# Editing a nanobody against mouse acyl-coenzyme A thioesterase 9

The target is the HotDog ACOT-type domain of mouse mitochondrial acyl-coenzyme A thioesterase 9.

Target sequence: SYIEVLLPLGTDPELRDKYVTVQNTVRFGRILEDLDSLGVLVCYMHNHNHSTKMSPLSIVTVLVDKIDMCKHSLSPEQDIKFTGHVSWVGNTSMEVKMKMFQLHNDEKYWPVLDATFVMVARDSE

Starting nanobody, numbered sequentially along the chain: QVQLVESGGGLVQPGRSLRLSCAASGYTVEDYFNAWYRQAPGKQRELVASIGKYGAKAYADSVKGRFTISRDNGKNTVYLQMNSLKPEDTAVYYCNVLGRNYWGQGTQVTVSS

In silico complex, binder last:
């Protein structure tokens, strides 16, 4: 399973206000919340069991194995793209590889971050 | 307690537009990742679009550039604007709270000459 998320910091000022401080810095904590949600989404897309009303499984992030910031810093004014896919599947766990890109010179997306999240499916209490 | 009511489907000609609404109660749409799925006859339910807590949006490749997800936090409602509709968009469309198993009855969209 594979998914892309577009974050139009360059073209949507209302959305930009949600991710950028008044000091013109990117709120990385909000980025991490989005990556966590992307991990959950990718896991549910991988799990085909739940076709109707209910999923009995809770999916939680257990471990962020690696965050590797590439050589380009985050710009508060250029679009960001996230990608995610399942890279490994265990009995109750999944590894999700996530990447973040940012638009450079309004032309090409350059890599900014690689992250590996370990997600665990649990029965509801 | 959580209730999702989809509306706005119908029969339309190819190339036309529809706007789907998902009225939510029992939770605040702004606090969760919300999604639209669709299911055509004989096919698995597939993700169409999602919108995150801070407005981040995702789209299936087949609808990029044609569909737009949005929300109105004051009305606690999530929308799917569907432009340039094609016959392959024919399906029952469902809204969903990501990570929760709450689904409504769906709204039928039929794109046909």
């Amino acid at each position: 399973s594979y998914i892309e998320v577009l974050l139009p910091l360059g073209t949507d000022p209302e959305l930009r206000d949600k991710y950028v401080t008044v000091q013109n810095t990117v709120r990385f904590g909000r980025i991490l919340e989005d990556l966590d949600s992307l991990g959950v989404l990718v896991c549910y897309m991988h799990n085909h069991n739940h076709s109707t009303k209910m999923s009995p499984l809770s999916i939680v992030t257990v471990l962020v194995d690696k965050i590797d910031m590439c050589k380009h810093s985050l710009s508060p004014e250029q679009d960001i793209k996230f990608t995610g896919h399942v890279s490994w599947v265990g009995n109750t766990s999944m590894e999700v590889k996530m990447k973040m890109f940012q638009l450079h010179n309004d032309e090409k997306y350059w890599p900014v971050l690689d992250a590996t999240f370990v997600m665990v499916a649990r029965d509801s209490e | 307690q959580v209730q999702l009511v989809e509306s706005g489907g119908g029969l339309v000609q190819p190339g036309r537009s529809l706007r789907l609404s998902c009225a939510a109660s029992g939770y605040t749409v702004e606090d969760y990742f919300n999604a639209w799925y669709r299911q055509a006859p004989g096919k698995q339910r597939e993700l169409v679009a999602s919108i995150g807590k801070y407005g981040a949006k995702a789209y299936a490749d087949s609808v990029k550039g044609r569909f737009t997800i949005s929300r109105d936090n004051g009305k606690n409602t999530v929308y799917l604007q569907m432009n340039s509709l094609k016959p392959e968009d024919t399906a029952v469309y469902y809204c969903n709270v990501l990570g929760r198993n709450y689904w409504g009855q769906g709204t039928q969209v039929t794109v046909s000459s």

All structures and binding outcomes here are computed predictions, with no measurements behind them.

1. Y54D is worth a look, because it is predicted to impair binding severely. In the template (the best design so far, here the starting nanobody), Y54 of CDR2 lies against the target's Y19, R30 and E33 and hydrogen bonds to E33. The variant has no reliable placement on the target. Aspartate gives up the ring and would bring negative charge near E33, and either could account for the loss.

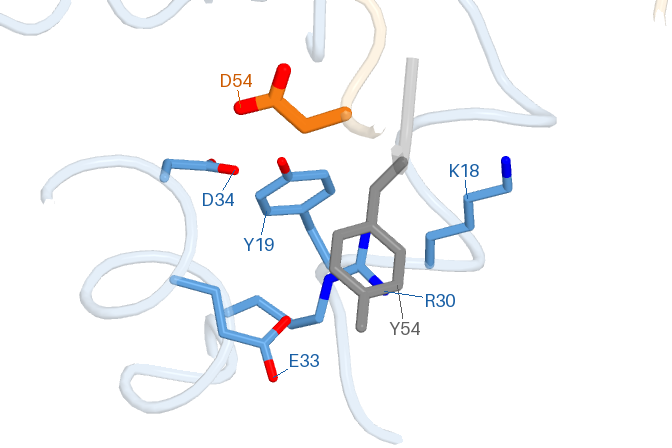
Y54D beside target Y19, R30 and E33, with the old side chain gray, the new one orange and target residues blue. Dashes in these pictures mark polar contacts in a single prediction; the description keeps to bonds found in a majority of the models.

2. In the E30D/Y54E/G99A variant, predicted recognition of the target is far poorer, with no convincing complex. The binder's E30 in CDR1 only grazes the target's K18, as G99 in CDR3 does the target's Y44. My suspicion falls on Y54E, which again trades the ring for an acid, though the edits cannot be separated.

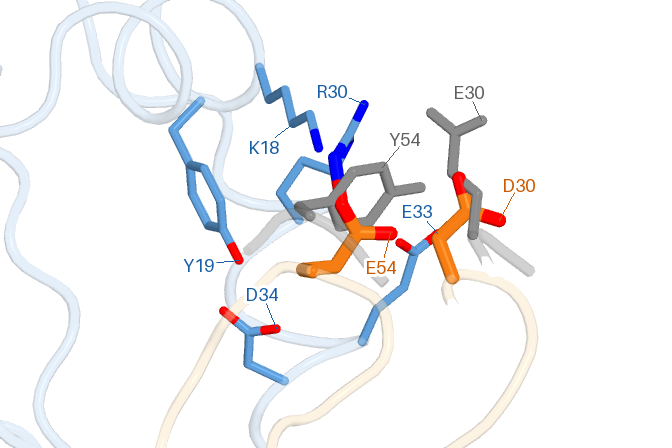
Y54E and E30D near target K18, Y19, R30 and E33.

3. The G55E variant is expected to lose much of its affinity. G55 of CDR2 sits at the edge of the target's L15 and Y19, and with glutamate there the nanobody finds no dependable binding mode. There may be no room for a side chain, or the loop may need a backbone conformation that favors glycine.

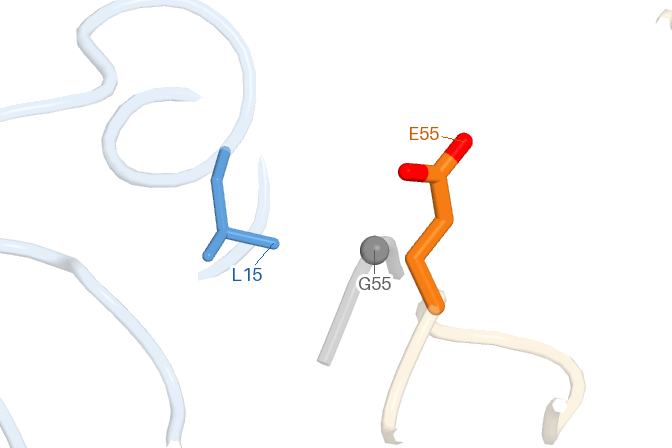
G55E next to target L15.

4. With F33L/G52T/L98F in place, the modelled complex engages the target better than the template does. In CDR1, F33 rests on the target's S37, whereas leucine also reaches L38 and L41. In CDR2, G52 has no lasting contact, while threonine hydrogen bonds to the target's D34 and nestles against D34 and L38. In CDR3, the contact at 98 shifts from the target's L41 to S37 and V40. Fuller coverage of this largely nonpolar helical face probably helps, although no single edit can take the credit. This variant becomes the template.

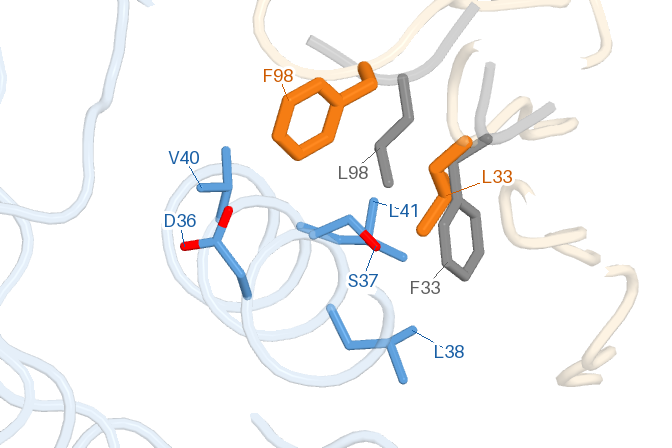
L98F and F33L against target S37, L38, V40 and L41.

5. With S50F in place, predicted binding falls. S50 of CDR2 only brushes the target's L41, and phenylalanine spreads across I3, V5, L38 and L41. Its neighbors adjust: the binder's L33 loses L41, T52 loses L38, and F98 exchanges S37 for L41 and Y44. The ring may be too bulky for the middle of the interface, despite its new contacts.

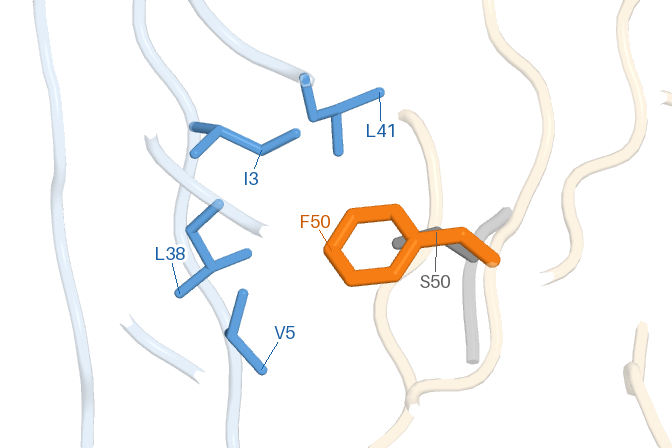
S50F among target I3, V5, L38 and L41.

6. For the L33F/T52I/G99S variant, the interface is predicted to bind far worse, and no trustworthy complex emerges. Phenylalanine returns to binder position 33, where leucine spans the target's S37, L38 and L41. Isoleucine lacks the hydroxyl that threonine can offer the target's D34. Serine replaces a glycine whose backbone hydrogen bonds to the target's Y44 in this template. The combination does not show which change matters.

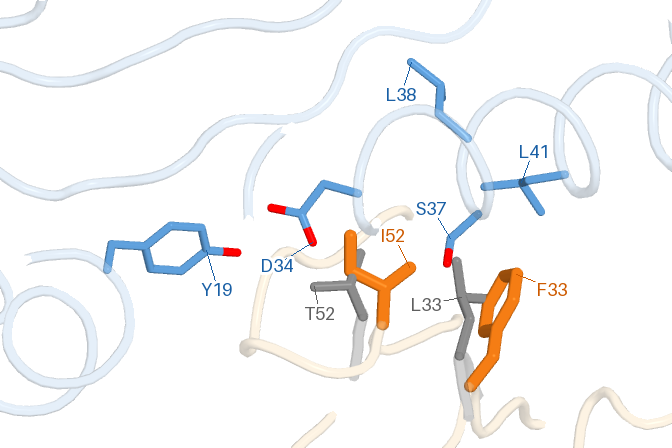
T52I and L33F near target D34, S37, L38 and L41.

7. G99S alone is worth a look, because it doesn't move predicted binding appreciably. The backbone hydrogen bond to the target's Y44 disappears, and serine makes no persistent contact in its place. That bond seems dispensable, which points to L33F, T52I or the combination as the trouble in variant 6. The template keeps G99.

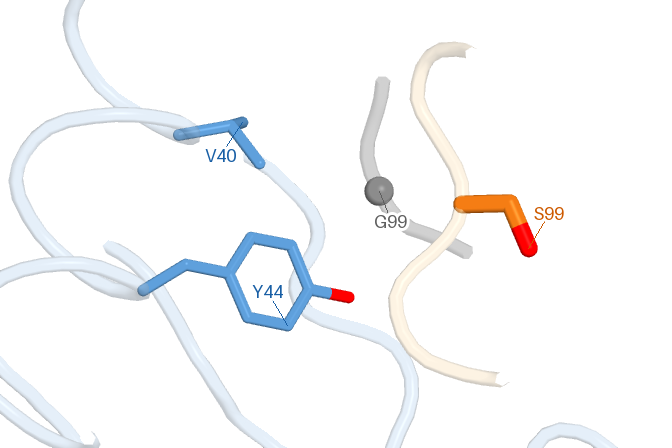
G99S beside target V40 and Y44.

8. In the T52G/Y54I/G55M variant, computed recognition is far poorer, and the nanobody cannot be placed with confidence. These CDR2 edits remove threonine's hold on the target's D34 and L38, take away the tyrosine that bonds to E33, and add bulk near L15 and Y19. The starting design accommodates G52, so positions 54 and 55 are the likelier causes.

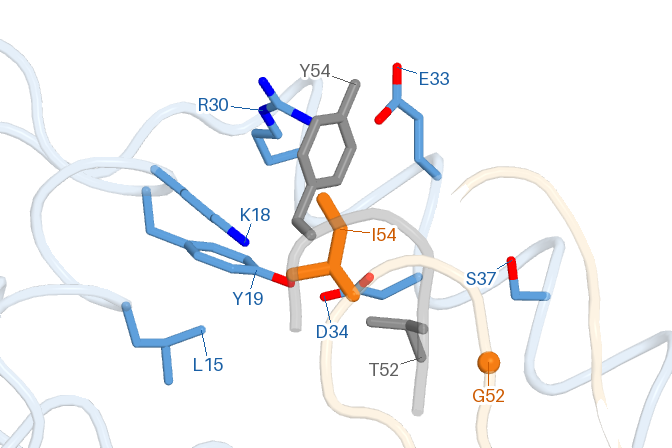
Y54I and T52G near target Y19, R30, E33 and D34.

9. The T52W variant is expected to keep roughly the template's affinity. Tryptophan loses the hydrogen bond to the target's D34 but still lies against D34 and L38, and it extends to V5. The binder's F98 meanwhile leaves S37 for L41 and Y44. Extra nonpolar contact may make up for the lost bond, so neither a hydroxyl nor a small side chain looks essential at 52. The template keeps threonine.

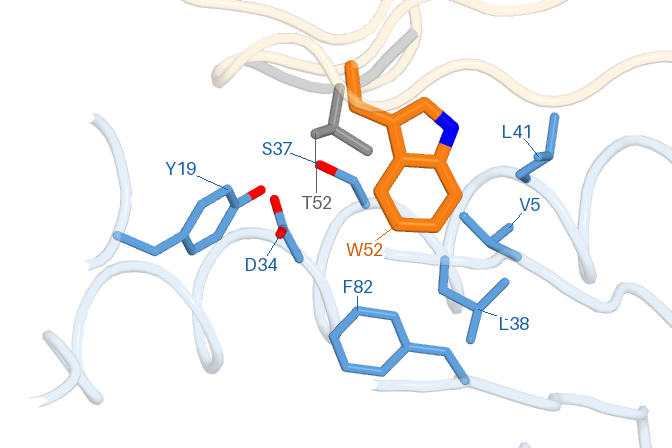
T52W with target V5, D34 and L38.

10. With Y54E/G55Y/F98Y in place, predicted engagement is much worse than the template's, with no settled binding mode. An acid again replaces the tyrosine facing the target's E33, and a large ring replaces G55. Either could be enough, so we learn little about adding a hydroxyl at 98, beside the target's S37 and V40.

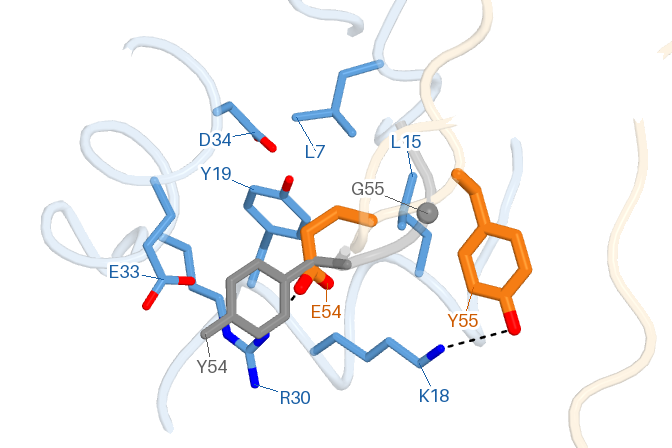
Y54E and G55Y near target L15, Y19, R30 and E33.

11. With N101W in place, predicted binding stays about level. N101 of CDR3 touches the target's loop residue P56, whereas tryptophan leans on the helical Y44. This looks like an even exchange at a site with room to spare, and the edit is not carried forward.

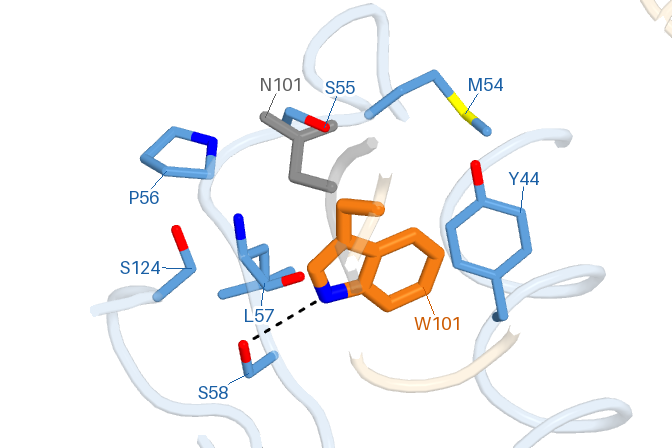
N101W near target Y44, S55 and P56.

12. For the A56Y/K57R/R100Q variant, the computed interface binds far worse, and the complex is poorly defined. A56 of CDR2 is ringed by light contacts with the target's V5, L7, L15, Y19 and D34, so tyrosine may simply not fit. The binder's K57 skims the target's V5 and L6, and R100 in CDR3 skims Y44. Crowding at 56 is my first guess, but no variant isolates it.

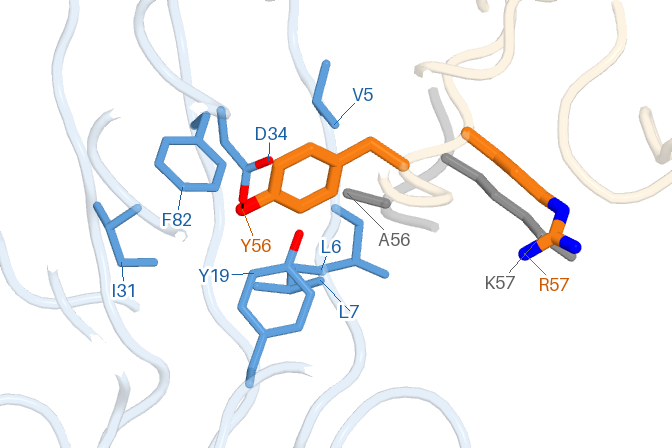
A56Y and K57R near target V5, L6, L7, Y19 and D34.

13. K53R is worth a look, because it impairs predicted binding severely. K53 of CDR2 forms a salt bridge with the target's E33, yet the arginine variant has no credible placement despite keeping the charge. The longer side chain and broad guanidinium group may suit the site poorly, though the contacts alone don't explain so large a loss.

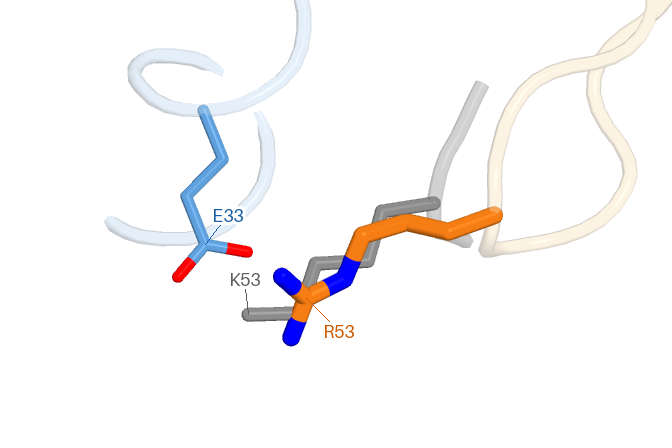
K53R opposite target E33.

14. In the S50I variant, predicted recognition is essentially intact. Isoleucine turns serine's glancing contact with the target's L41 into real packing, and the binder's F98 reaches L41 too. The binder's L33 loses L41 and T52 loses L38, just as with S50F, so those losses alone cannot explain variant 5. Position 50 seems to tolerate moderate bulk better than a ring. The template keeps serine.

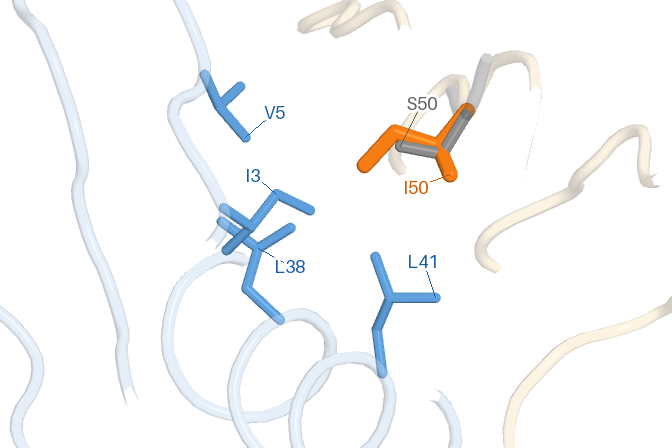
S50I among target I3, V5, L38 and L41.

15. The F98V variant is predicted to gain affinity. Phenylalanine sits against the target's S37 and V40, while valine sits against V40 and L41. A compact, branched side chain probably fits this nonpolar pair more comfortably. Reaching L41 is unlikely to be the whole story, since F98 does so in variants 5, 9 and 14 without a gain. V98 joins the template.

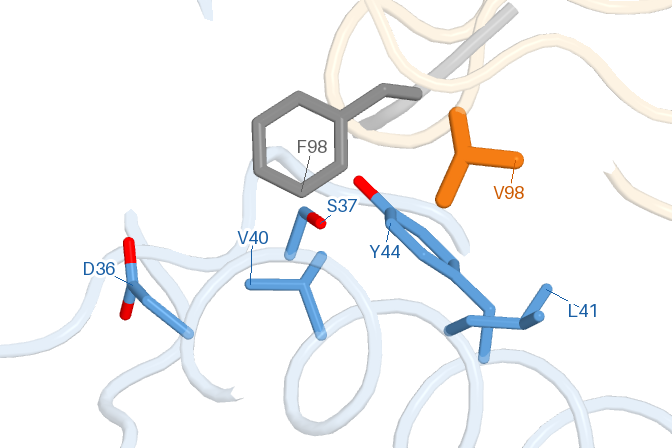
F98V against target S37, V40 and L41.

16. With T52N/Y54R/A58V in place, modelled engagement is much worse than the template's, and no reliable complex forms. Asparagine changes the side chain meeting the target's D34 and L38, and valine adds bulk where A58 of CDR2 touches the target's I3. Arginine at 54 could in principle pair with the target's E33, but it lacks the ring and would approach the target's R30. Losing Y54 is again a plausible cause, though not an isolated one.

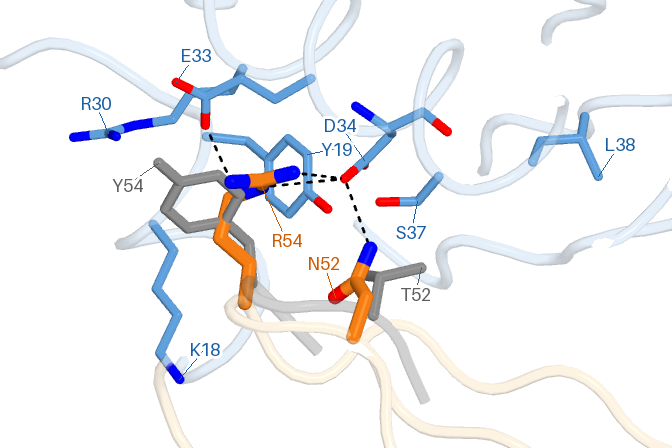
Y54R and T52N near target Y19, R30, E33, D34 and L38.

17. With G99W in place, predicted binding rises. G99 now makes only fleeting contact with the target's V40, Y44 and S58, and tryptophan has no steady partner on the target. The new contact is nearby, between the binder's N101 and the target's Y44. The large side chain may reshape CDR3 in a way that serine does not, but the contacts leave the gain largely unexplained. W99 joins the template.

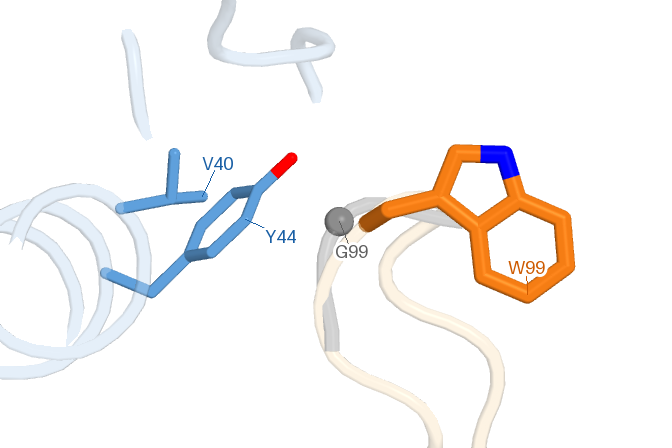
G99W beside target V40 and Y44.

18. For the T52H/R100N/N101Y variant, the interface is predicted to bind far worse, with no dependable placement. Histidine replaces the threonine bonded to the target's D34, and R100 gives up a faint contact with the target's S58. N101, in this template, rests on the target's Y44 and hydrogen bonds to the backbone of S55. Earlier templates tolerate tryptophan at 52 or 101, so size alone is a weak explanation, and the cause remains open.

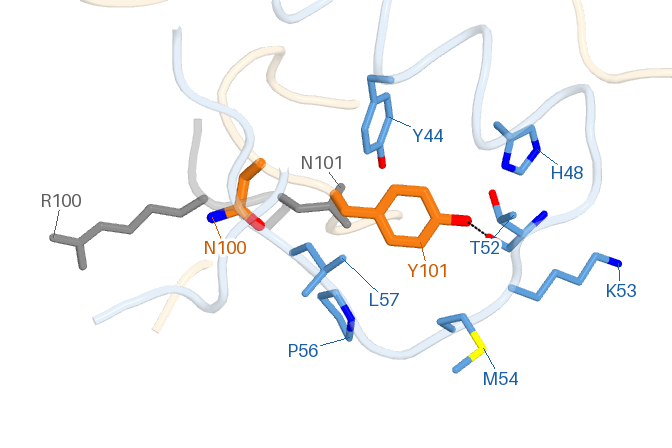
N101Y and R100N near target Y44, H48 and P56.

The best design overall is variant 17, which carries F33L/G52T/L98V/G99W relative to the start. It is predicted to bind far better than the starting nanobody, through a confidently modelled interface.

Final sequence: QVQLVESGGGLVQPGRSLRLSCAASGYTVEDYLNAWYRQAPGKQRELVASITKYGAKAYADSVKGRFTISRDNGKNTVYLQMNSLKPEDTAVYYCNVVWRNYWGQGTQVTVSS

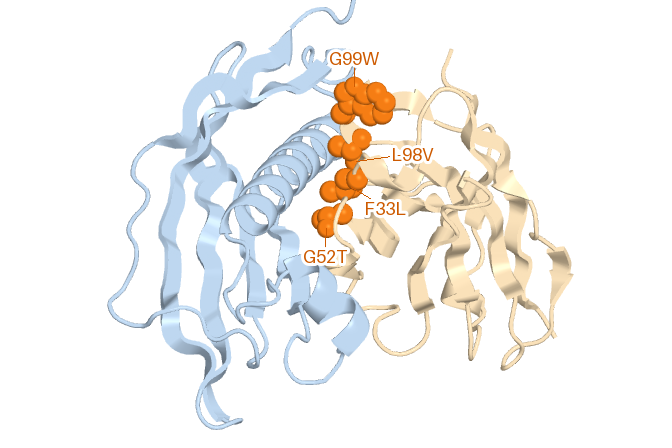
The whole final complex, with the target pale blue, the binder pale orange and side chains that differ from the start as orange spheres.

The predictions favor a binder that keeps a precise CDR2 arrangement around the target's E33. Lysine at 53 supplies the salt bridge, and tyrosine at 54 supplies a hydrogen bond and a ring against the target's Y19 and R30. Small residues suit 55 and probably 56, where the alanine backbone bonds to the target's Y19. Threonine at 52 meets the target's D34 and L38, although tryptophan does about as well.

Along the target's helical face from S37 to M45, the predictions favor modest aliphatic side chains: L33, framework L47 and V98. In CDR3 they favor tryptophan at 99, perhaps indirectly, with N101 against the target's Y44 and S55. Around the edges, the binder's E30 pairs with the target's K18 and A58 touches I3, while framework Y37 and W103 meet H48 and Q44 meets N49. No single edit tests these outer contacts.

The clearest things to avoid are arginine at 53, aspartate at 54, glutamate at 55 and phenylalanine at 50. Every variant that replaces Y54 or G55 is predicted to bind far worse, and added bulk or extra contacts do not reliably help.